Mutating a minibinder against an Impact N-terminal domain protein

The starting design was an 85-residue minibinder that rested its third and fourth helices, and the loop between them, against an Impact N-terminal domain-containing protein from Bacillota.

Target sequence: MYRLKEDTMAELEIKKSRFLCYLHKSFSEADAKEFIQQIKKLHPNARHHCYAFIIGEQNELQRSNDDGEPQGTAGVPMLECLANRQMQDTVAVTVRYFGGIKLGAGGLIRAYSKSVSNALDQAVITQKQKRLVYSMTFSYELIGKLDHYFRQNEVTVLDKDYGEQVTYLWMCKEPLDADMAEITNGRFLPEFIEERIVDVEV

Starting binder: GFRDLLGDDVYDFLAYDVFEGIDDDTAEDMRLFLRTNIDYLLRGFRNGYSVASMLQAFYNLFKDHLSPAIRRELRRFIEEQRRRE

Computed backbone of the complex, before any changes:
Amino acid sequence: MYRLKEDTMAELEIKKSRFLCYLHKSFSEADAKEFIQQIKKLHPNARHHCYAFIIGEQNELQRSNDDGEPQGTAGVPMLECLANRQMQDTVAVTVRYFGGIKLGAGGLIRAYSKSVSNALDQAVITQKQKRLVYSMTFSYELIGKLDHYFRQNEVTVLDKDYGEQVTYLWMCKEPLDADMAEITNGRFLPEFIEERIVDVEV
Amino acid sequence: GFRDLLGDDVYDFLAYDVFEGIDDDTAEDMRLFLRTNIDYLLRGFRNGYSVASMLQAFYNLFKDHLSPAIRRELRRFIEEQRRRE
Repeated sequence: MYRLKEDTMAELEIKKSRFLCYLHKSFSEADAKEFIQQIKKLHPNARHHCYAFIIGEQNELQRSNDDGEPQGTAGVPMLECLANRQMQDTVAVTVRYFGGIKLGAGGLIRAYSKSVSNALDQAVITQKQKRLVYSMTFSYELIGKLDHYFRQNEVTVLDKDYGEQVTYLWMCKEPLDADMAEITNGRFLPEFIEERIVDVEV
Repeated sequence: GFRDLLGDDVYDFLAYDVFEGIDDDTAEDMRLFLRTNIDYLLRGFRNGYSVASMLQAFYNLFKDHLSPAIRRELRRFIEEQRRRE
């Protein structure tokens, strides 16, 4: 499942028609509809402001609208594109300015789908990934060795506490227990704290 | 999948019969429309867009390419589907 990091706009020209696709991260239908109205106000002279959105942790809210295009040729392929790209919490609005050459049913489907995929290709996209959070308390003499290890292996250290002993909290993709045992000669063991979901740019 | 959504008769009609006498470019457009819209319907979030709606939209877009016999059969399926909805 993927989300936008930030709003994105992209333009595509097909047979002299211009397709302007606006992508917006949204967590509610009310916000999605407000965004759609903003785009309609931005393009008051366009005949079509077609849209699709997928919202919710289970993608439970899905809507599309062909907005005066032939039924099934605009909002429907836009929604299919979002779904096929596994997008979540995403609104797409595509505005078309006719360029004088008719595209036909298949042409419209391809153009509206491509308007969304083109905008997604230009967007900054994040992916939900599972991470493991561990804690380990260890002696001060190991700080240098562990800091070097965590830096070399690009492990995120979330917190460092310097008491009678040192306590680190870190986040990783897989358990580091074998490496910690080697580094500490088996003297100290990581403690599992929790699983965490993070949004990682892809 | 598609057959469960459409029923055997409509599925076979849309998969084979409707393409009788259709040029390659139009057939490509017809297949794209059907694939895209049936995939949409299979997700279950139809929002007032039904199998009957899809068949009507297909008819409106492609009727001038269809033979009279195929148009009649398609209209029959649309009417049948509306009664079931």

On binder helix 3, Leu32, Phe33 and Thr36 gathered around target Ile109, Asn37 hydrogen-bonded to the backbone of target Gly72, and Tyr40 lay against target Val76, Leu79 and Glu80. Binder Asp29 and Arg43 formed salt bridges with target Arg110 and Glu80, respectively. The loop reached the target strand containing Gln62, while helix 4 met target Pro70, Gln71 and Ala105.

All structures and binding outcomes here came from computation, not measurement. Each mutant was made from, and compared with, the best design so far, called the baseline.

1. Relative to the baseline, mutating aspartate 29 to histidine, leucine 32 to arginine and phenylalanine 33 to arginine greatly weakened the predicted association. No reliable pose emerged, and the mutant was discarded. The mutations removed the acidic partner of target Arg110 and put two positive charges where nonpolar side chains had covered target Ile109, so repulsion and lost packing were both plausible causes.

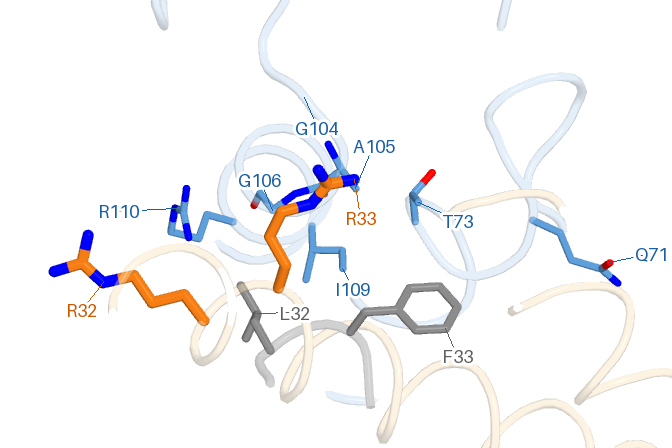
Leucine 32 and phenylalanine 33 to arginine, overlaid on the baseline pose, with old side chains gray, new ones orange and target residues, including Ile109 and Arg110, blue. Only one of the repeated predictions is pictured each time, with dashes for its possible hydrogen bonds; the text counts only contacts that most of the models share.

2. Mutating tyrosine 40 to phenylalanine and alanine 57 to arginine was expected to lower affinity sharply. The complex could not be modelled with confidence, and the baseline stood. Phenylalanine lacked the hydroxyl that had bonded to target Ser64, while arginine may have crowded target Gln71, where only a methyl group had rested. The two effects could not be separated.

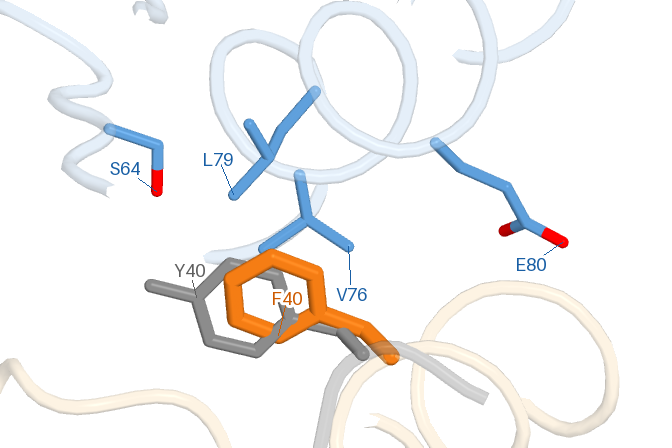
Tyrosine 40 to phenylalanine, with target Ser64, Val76, Leu79 and Glu80.

3. The mutant combining asparagine 37 to aspartate, phenylalanine 45 to tyrosine and tyrosine 49 to leucine fell far below the baseline in predicted binding. It had no dependable placement and was dropped. Aspartate, whose side chain normally donates no hydrogen bond, may have been a poor partner for the backbone of target Gly72, although the loop's contacts with target Glu60, Gln62 and Gln71 could also have suffered.

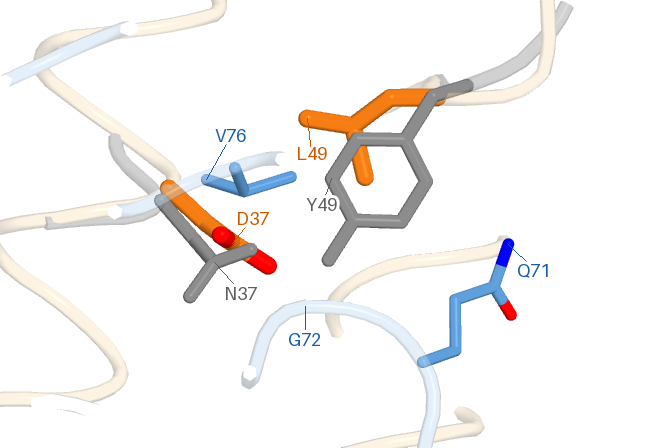
Asparagine 37 to aspartate and tyrosine 49 to leucine, overlaid near target Gln71, Gly72 and Val76.

4. When phenylalanine 33 to leucine and tyrosine 49 to tryptophan were introduced, the computed verdict was severe impairment. The pose became uncertain, and neither mutation was kept. Leucine may have covered target Gly72 and Ile109 less well than a flat ring, or tryptophan may have been too bulky beside target Gln71.

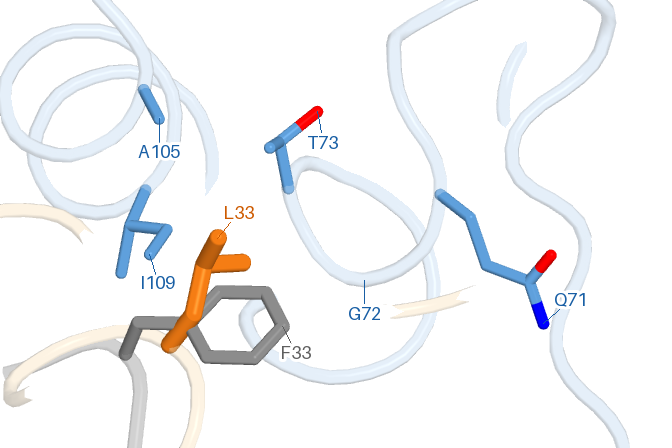
Phenylalanine 33 to leucine, with target Gly72, Thr73 and Ile109.

5. Mutating arginine 43 to alanine, phenylalanine 45 to isoleucine and alanine 57 to leucine left the modelled association far weaker than the baseline's. The mutant, which lacked a credible pose, was set aside. It gave up the arginine that had bonded to target Gln62 and Glu80, removed a ring from beside target Glu60, and again enlarged the side chain facing target Gln71.

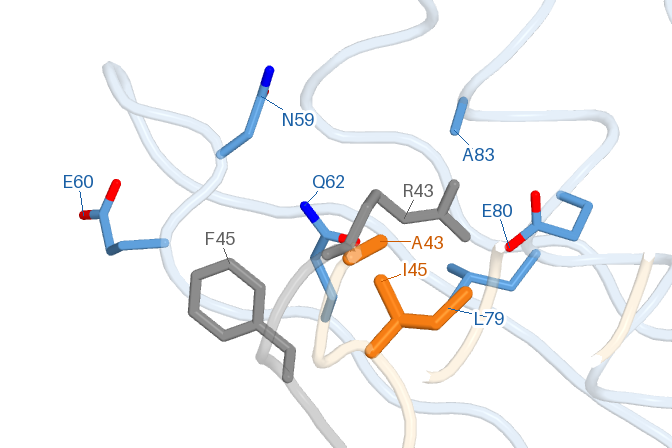
Phenylalanine 45 to isoleucine and arginine 43 to alanine, overlaid near target Glu60, Gln62 and Glu80.

6. Mutating arginine 43 to lysine and alanine 57 to lysine was expected to reduce affinity greatly. No trustworthy complex resulted, and the baseline remained. Lysine preserved the positive charge near target Glu80, though not arginine's hydrogen-bonding geometry. Every enlargement of binder Ala57 had now accompanied a large loss, suggesting limited room, but none had been tested alone.

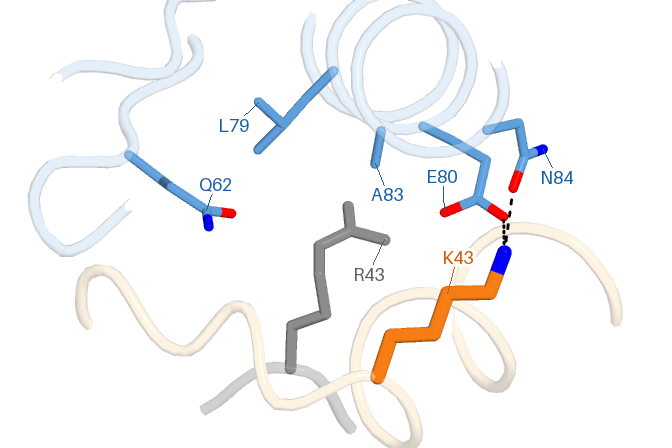
Arginine 43 to lysine, with target Gln62, Glu80 and Ala83.

7. The mutant combining threonine 36 to valine and phenylalanine 62 to methionine outperformed the baseline in predicted binding and replaced it. Threonine had touched target Pro77 and Ile109, whereas valine settled against target Val76, Pro77 and Glu80. Exchanging a hydroxyl for a methyl plausibly suited this largely nonpolar patch. Methionine only grazed target Ala105, where phenylalanine had packed, and the salt bridge to target Glu80 passed from binder Arg43 to Arg35. Neither mutation could be credited alone.

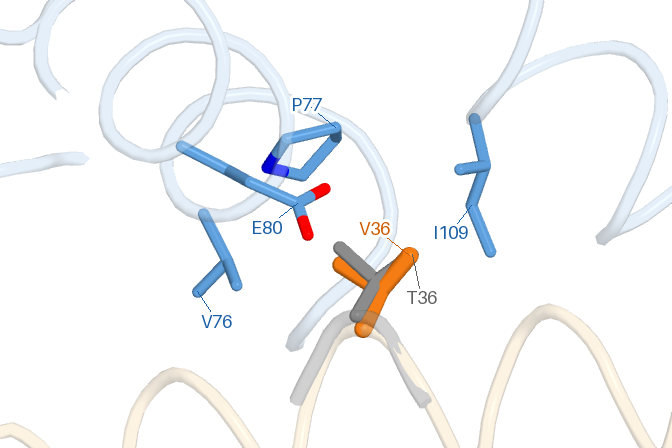
Threonine 36 to valine, with target Val76, Pro77, Glu80 and Ile109.

8. With leucine 32 to isoleucine, asparagine 37 to leucine and asparagine 47 to tryptophan, the prediction was severely impaired binding. The mutant could not be placed reliably and was rejected. Leucine's side chain could not hydrogen-bond to target Gly72. Altered branching near target Ile109, or a large ring beside target Arg63, might also have contributed.

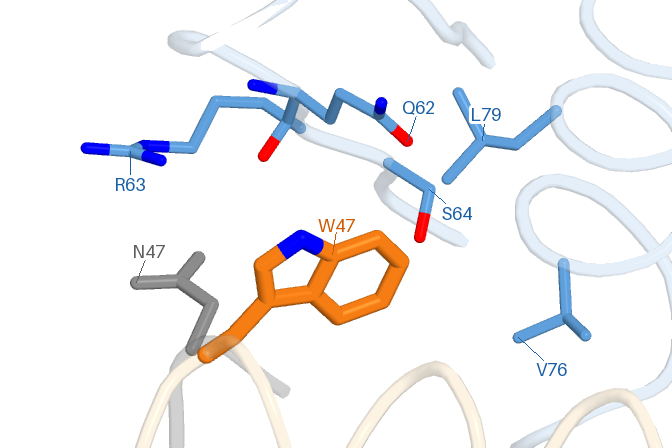
Asparagine 47 to tryptophan, overlaid near target Gln62, Arg63 and Ser64.

9. Relative to the baseline, glutamate 28 to asparagine and tyrosine 40 to glycine greatly weakened the computed association. No convincing pose was found, and both were dropped. The glutamate had only brushed target Arg110, so suspicion fell more on glycine, which offered no side chain to target Val76 and Leu79 and tends to destabilize helices.

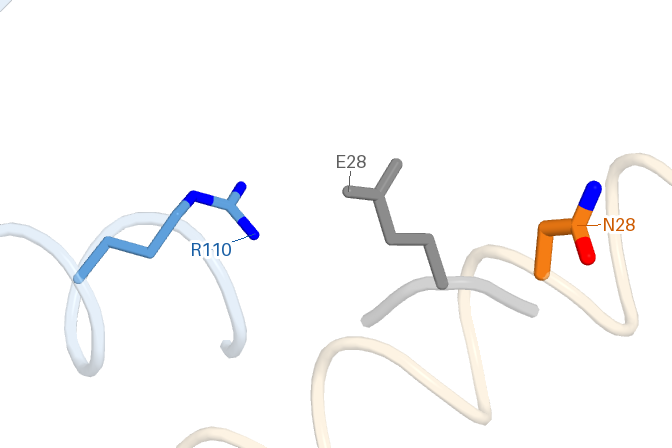
Glutamate 28 to asparagine, overlaid near target Arg110.

10. Mutating asparagine 37 to histidine, tyrosine 40 to valine and arginine 43 to methionine was expected to raise affinity, and all three were carried forward. Histidine kept the bond to the backbone of target Gly72 and also reached target Val76. Valine lay against target Val76 and Glu80, while methionine traded a hydrogen bond to target Gln62 for contact with target Ala83. Binder Phe45 gained target Ile54, and binder Asp29 exchanged its salt bridge for a bond to the backbone of target Gly106. Better nonpolar packing may have explained the joint gain. Evidently neither the tyrosine nor the arginine was indispensable.

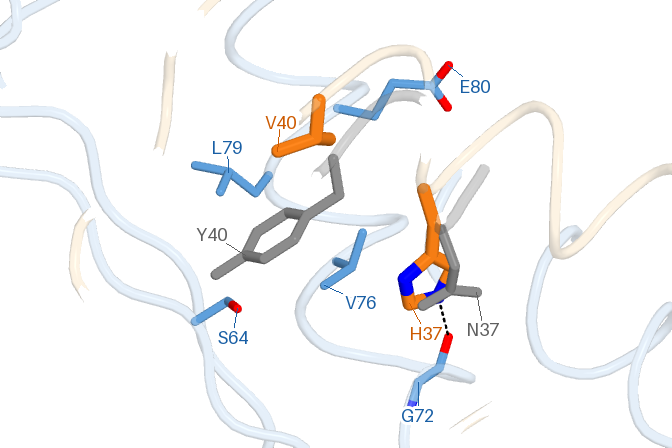
Tyrosine 40 to valine and asparagine 37 to histidine, with target Gly72, Val76 and Glu80.

11. The mutant combining leucine 32 to glutamate, arginine 35 to lysine and tyrosine 49 to phenylalanine greatly underperformed the baseline in modelled binding. Its position was unresolved, and it was discarded. The latter two mutations, near target Glu80 and Val76, were conservative. The likelier cause was a charge where leucine had covered target Gly106 and Ile109, even with target Arg110 nearby.

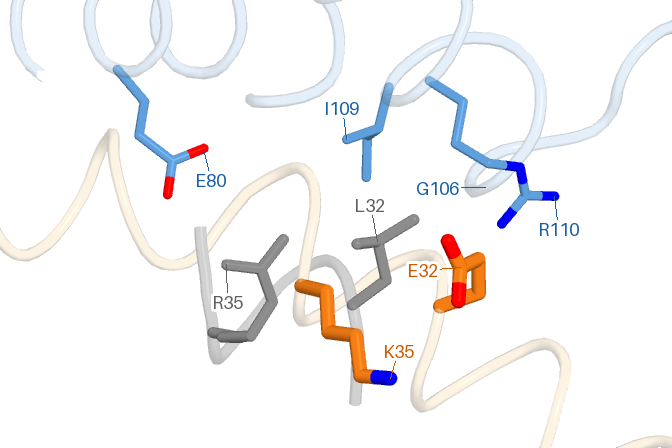
Leucine 32 to glutamate and arginine 35 to lysine, overlaid near target Glu80, Ile109 and Arg110.

12. When valine 36 to asparagine and asparagine 60 to glutamine were introduced, the computed verdict was a large impairment. With no secure pose, the mutant was abandoned. A polar amide probably fitted poorly against target Val76 and Pro77, and lengthening binder residue 60 may have disturbed its hydrogen bond to target Gln71.

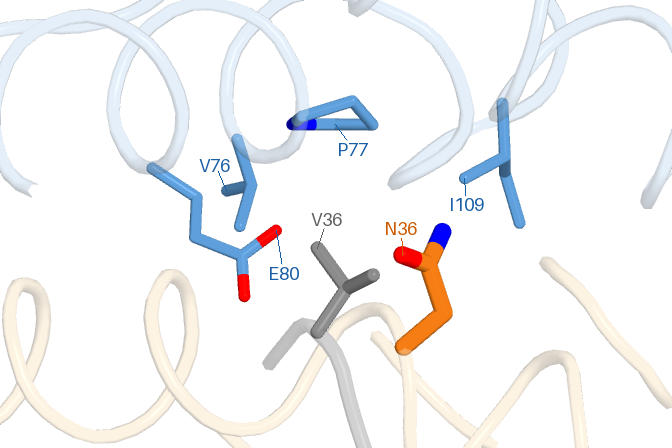
Valine 36 to asparagine, overlaid near target Val76, Pro77 and Glu80.

13. Relative to the baseline, aspartate 39 to serine and leucine 61 to threonine strengthened the predicted association, and both were retained. Aspartate had held a negative charge beside target Glu80, whereas serine hydrogen-bonded to it. Threonine gave up leucine's packing against target Thr73 and Ala105 but bonded to the backbone of target Gln71, against which binder Asn60 now also packed. Relieved repulsion, the new bonds or both could have helped.

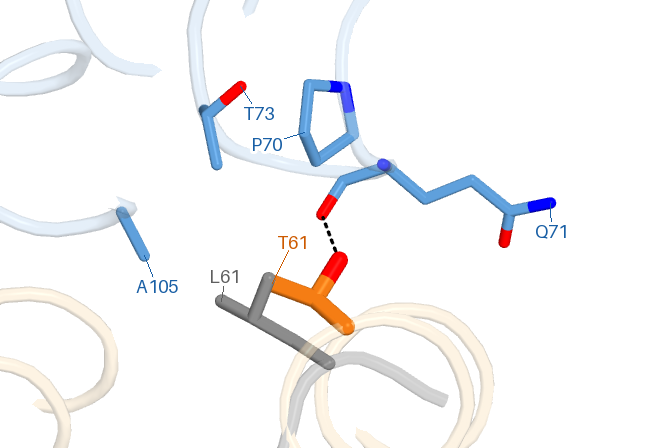
Leucine 61 to threonine, with target Gln71, Thr73 and Ala105.

14. Mutating valine 36 to isoleucine and phenylalanine 45 to histidine was expected to leave affinity about the same, so the baseline was kept. Isoleucine still met target Val76 and Glu80 but lost target Pro77. Histidine abandoned phenylalanine's packing and only skimmed target Asn59, Glu60 and Gln62. Binder Ser39 lost its hydrogen bond, but binder Asn47 gained bonds to target Arg63 and the backbone of target Glu60, perhaps compensating.

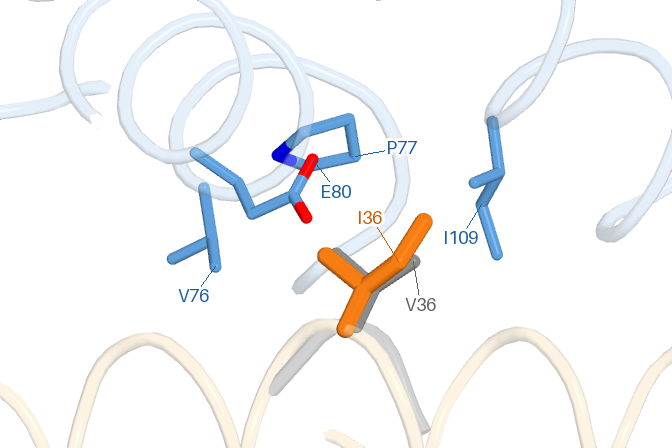
Valine 36 to isoleucine, with target Val76, Pro77 and Glu80.

15. The mutant combining alanine 57 to glycine, asparagine 60 to aspartate and threonine 61 to serine underperformed the baseline in predicted binding and was not adopted. Serine preserved the bond to the backbone of target Gln71, but glycine and aspartate scarcely reached that residue. The lost packing and hydrogen bond apparently outweighed a new backbone bond from binder Ser53 to the same glutamine.

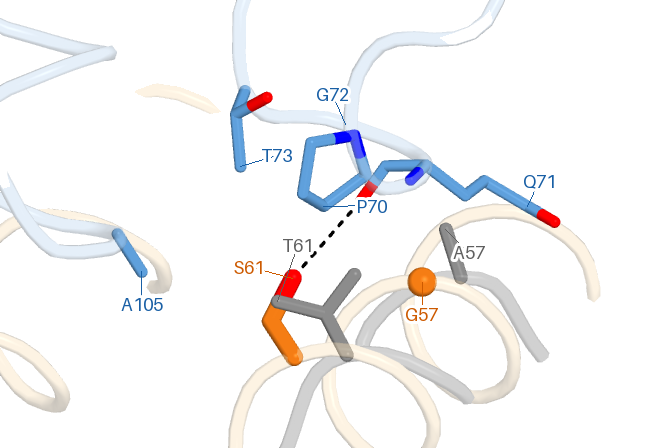
Threonine 61 to serine and alanine 57 to glycine, with target Pro70, Gln71 and Gly72.

16. With histidine 37 to isoleucine and tyrosine 49 to isoleucine, the computed verdict was severe impairment. No reliable complex emerged, and the baseline held. Both rings had rested on target Val76, and isoleucine could not reproduce histidine's hydrogen bond to target Gly72. Either loss might have been responsible.

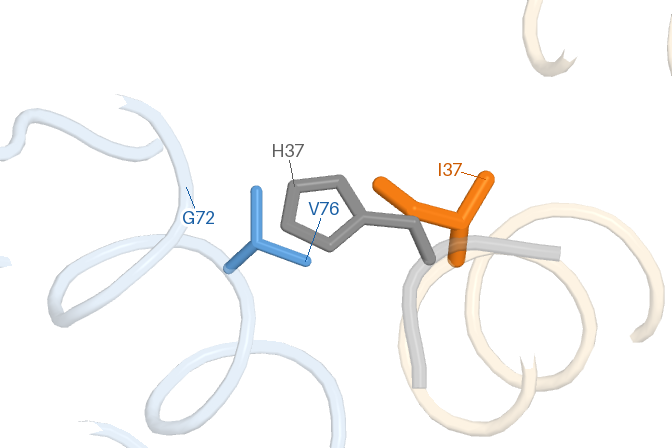
Histidine 37 to isoleucine, with target Gly72 and Val76.

The best design was mutant 13, which also carried the mutations of mutants 7 and 10. It had a confidently modelled interface and was predicted to bind far better than the start.

Final binder: GFRDLLGDDVYDFLAYDVFEGIDDDTAEDMRLFLRVHISVLLMGFRNGYSVASMLQAFYNTMKDHLSPAIRRELRRFIEEQRRRE

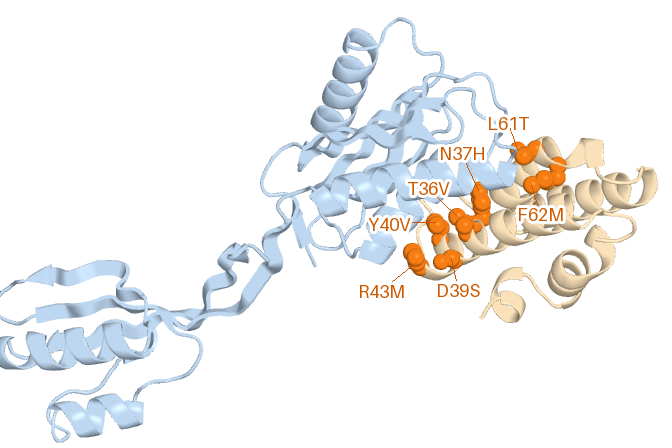
The final complex, with the target pale blue, the binder pale orange and side chains differing from the start as orange spheres.

The predictions favored a mostly nonpolar face on binder helix 3, with Leu32 and Phe33 over target Ile109, valines at 36 and 40 against target Val76, and Met43 on target Ala83. Binder Phe45 and Tyr49 extended this packing from the loop. The favored polar groups were a hydrogen-bond donor such as histidine at binder position 37 for target Gly72, Asp29 for target Gly106, and a neutral serine at 39 for target Glu80. Target Gln71 was best served by binder Ala57, small enough to pack closely, together with hydrogen-bonding Asn60 and Thr61.

The predictions disfavored charges at binder positions 32 and 33, an amide at 36, aliphatic or acidic residues at 37, glycine at 40 and bulk at 57. Because every mutant combined mutations, these preferences remained inferences.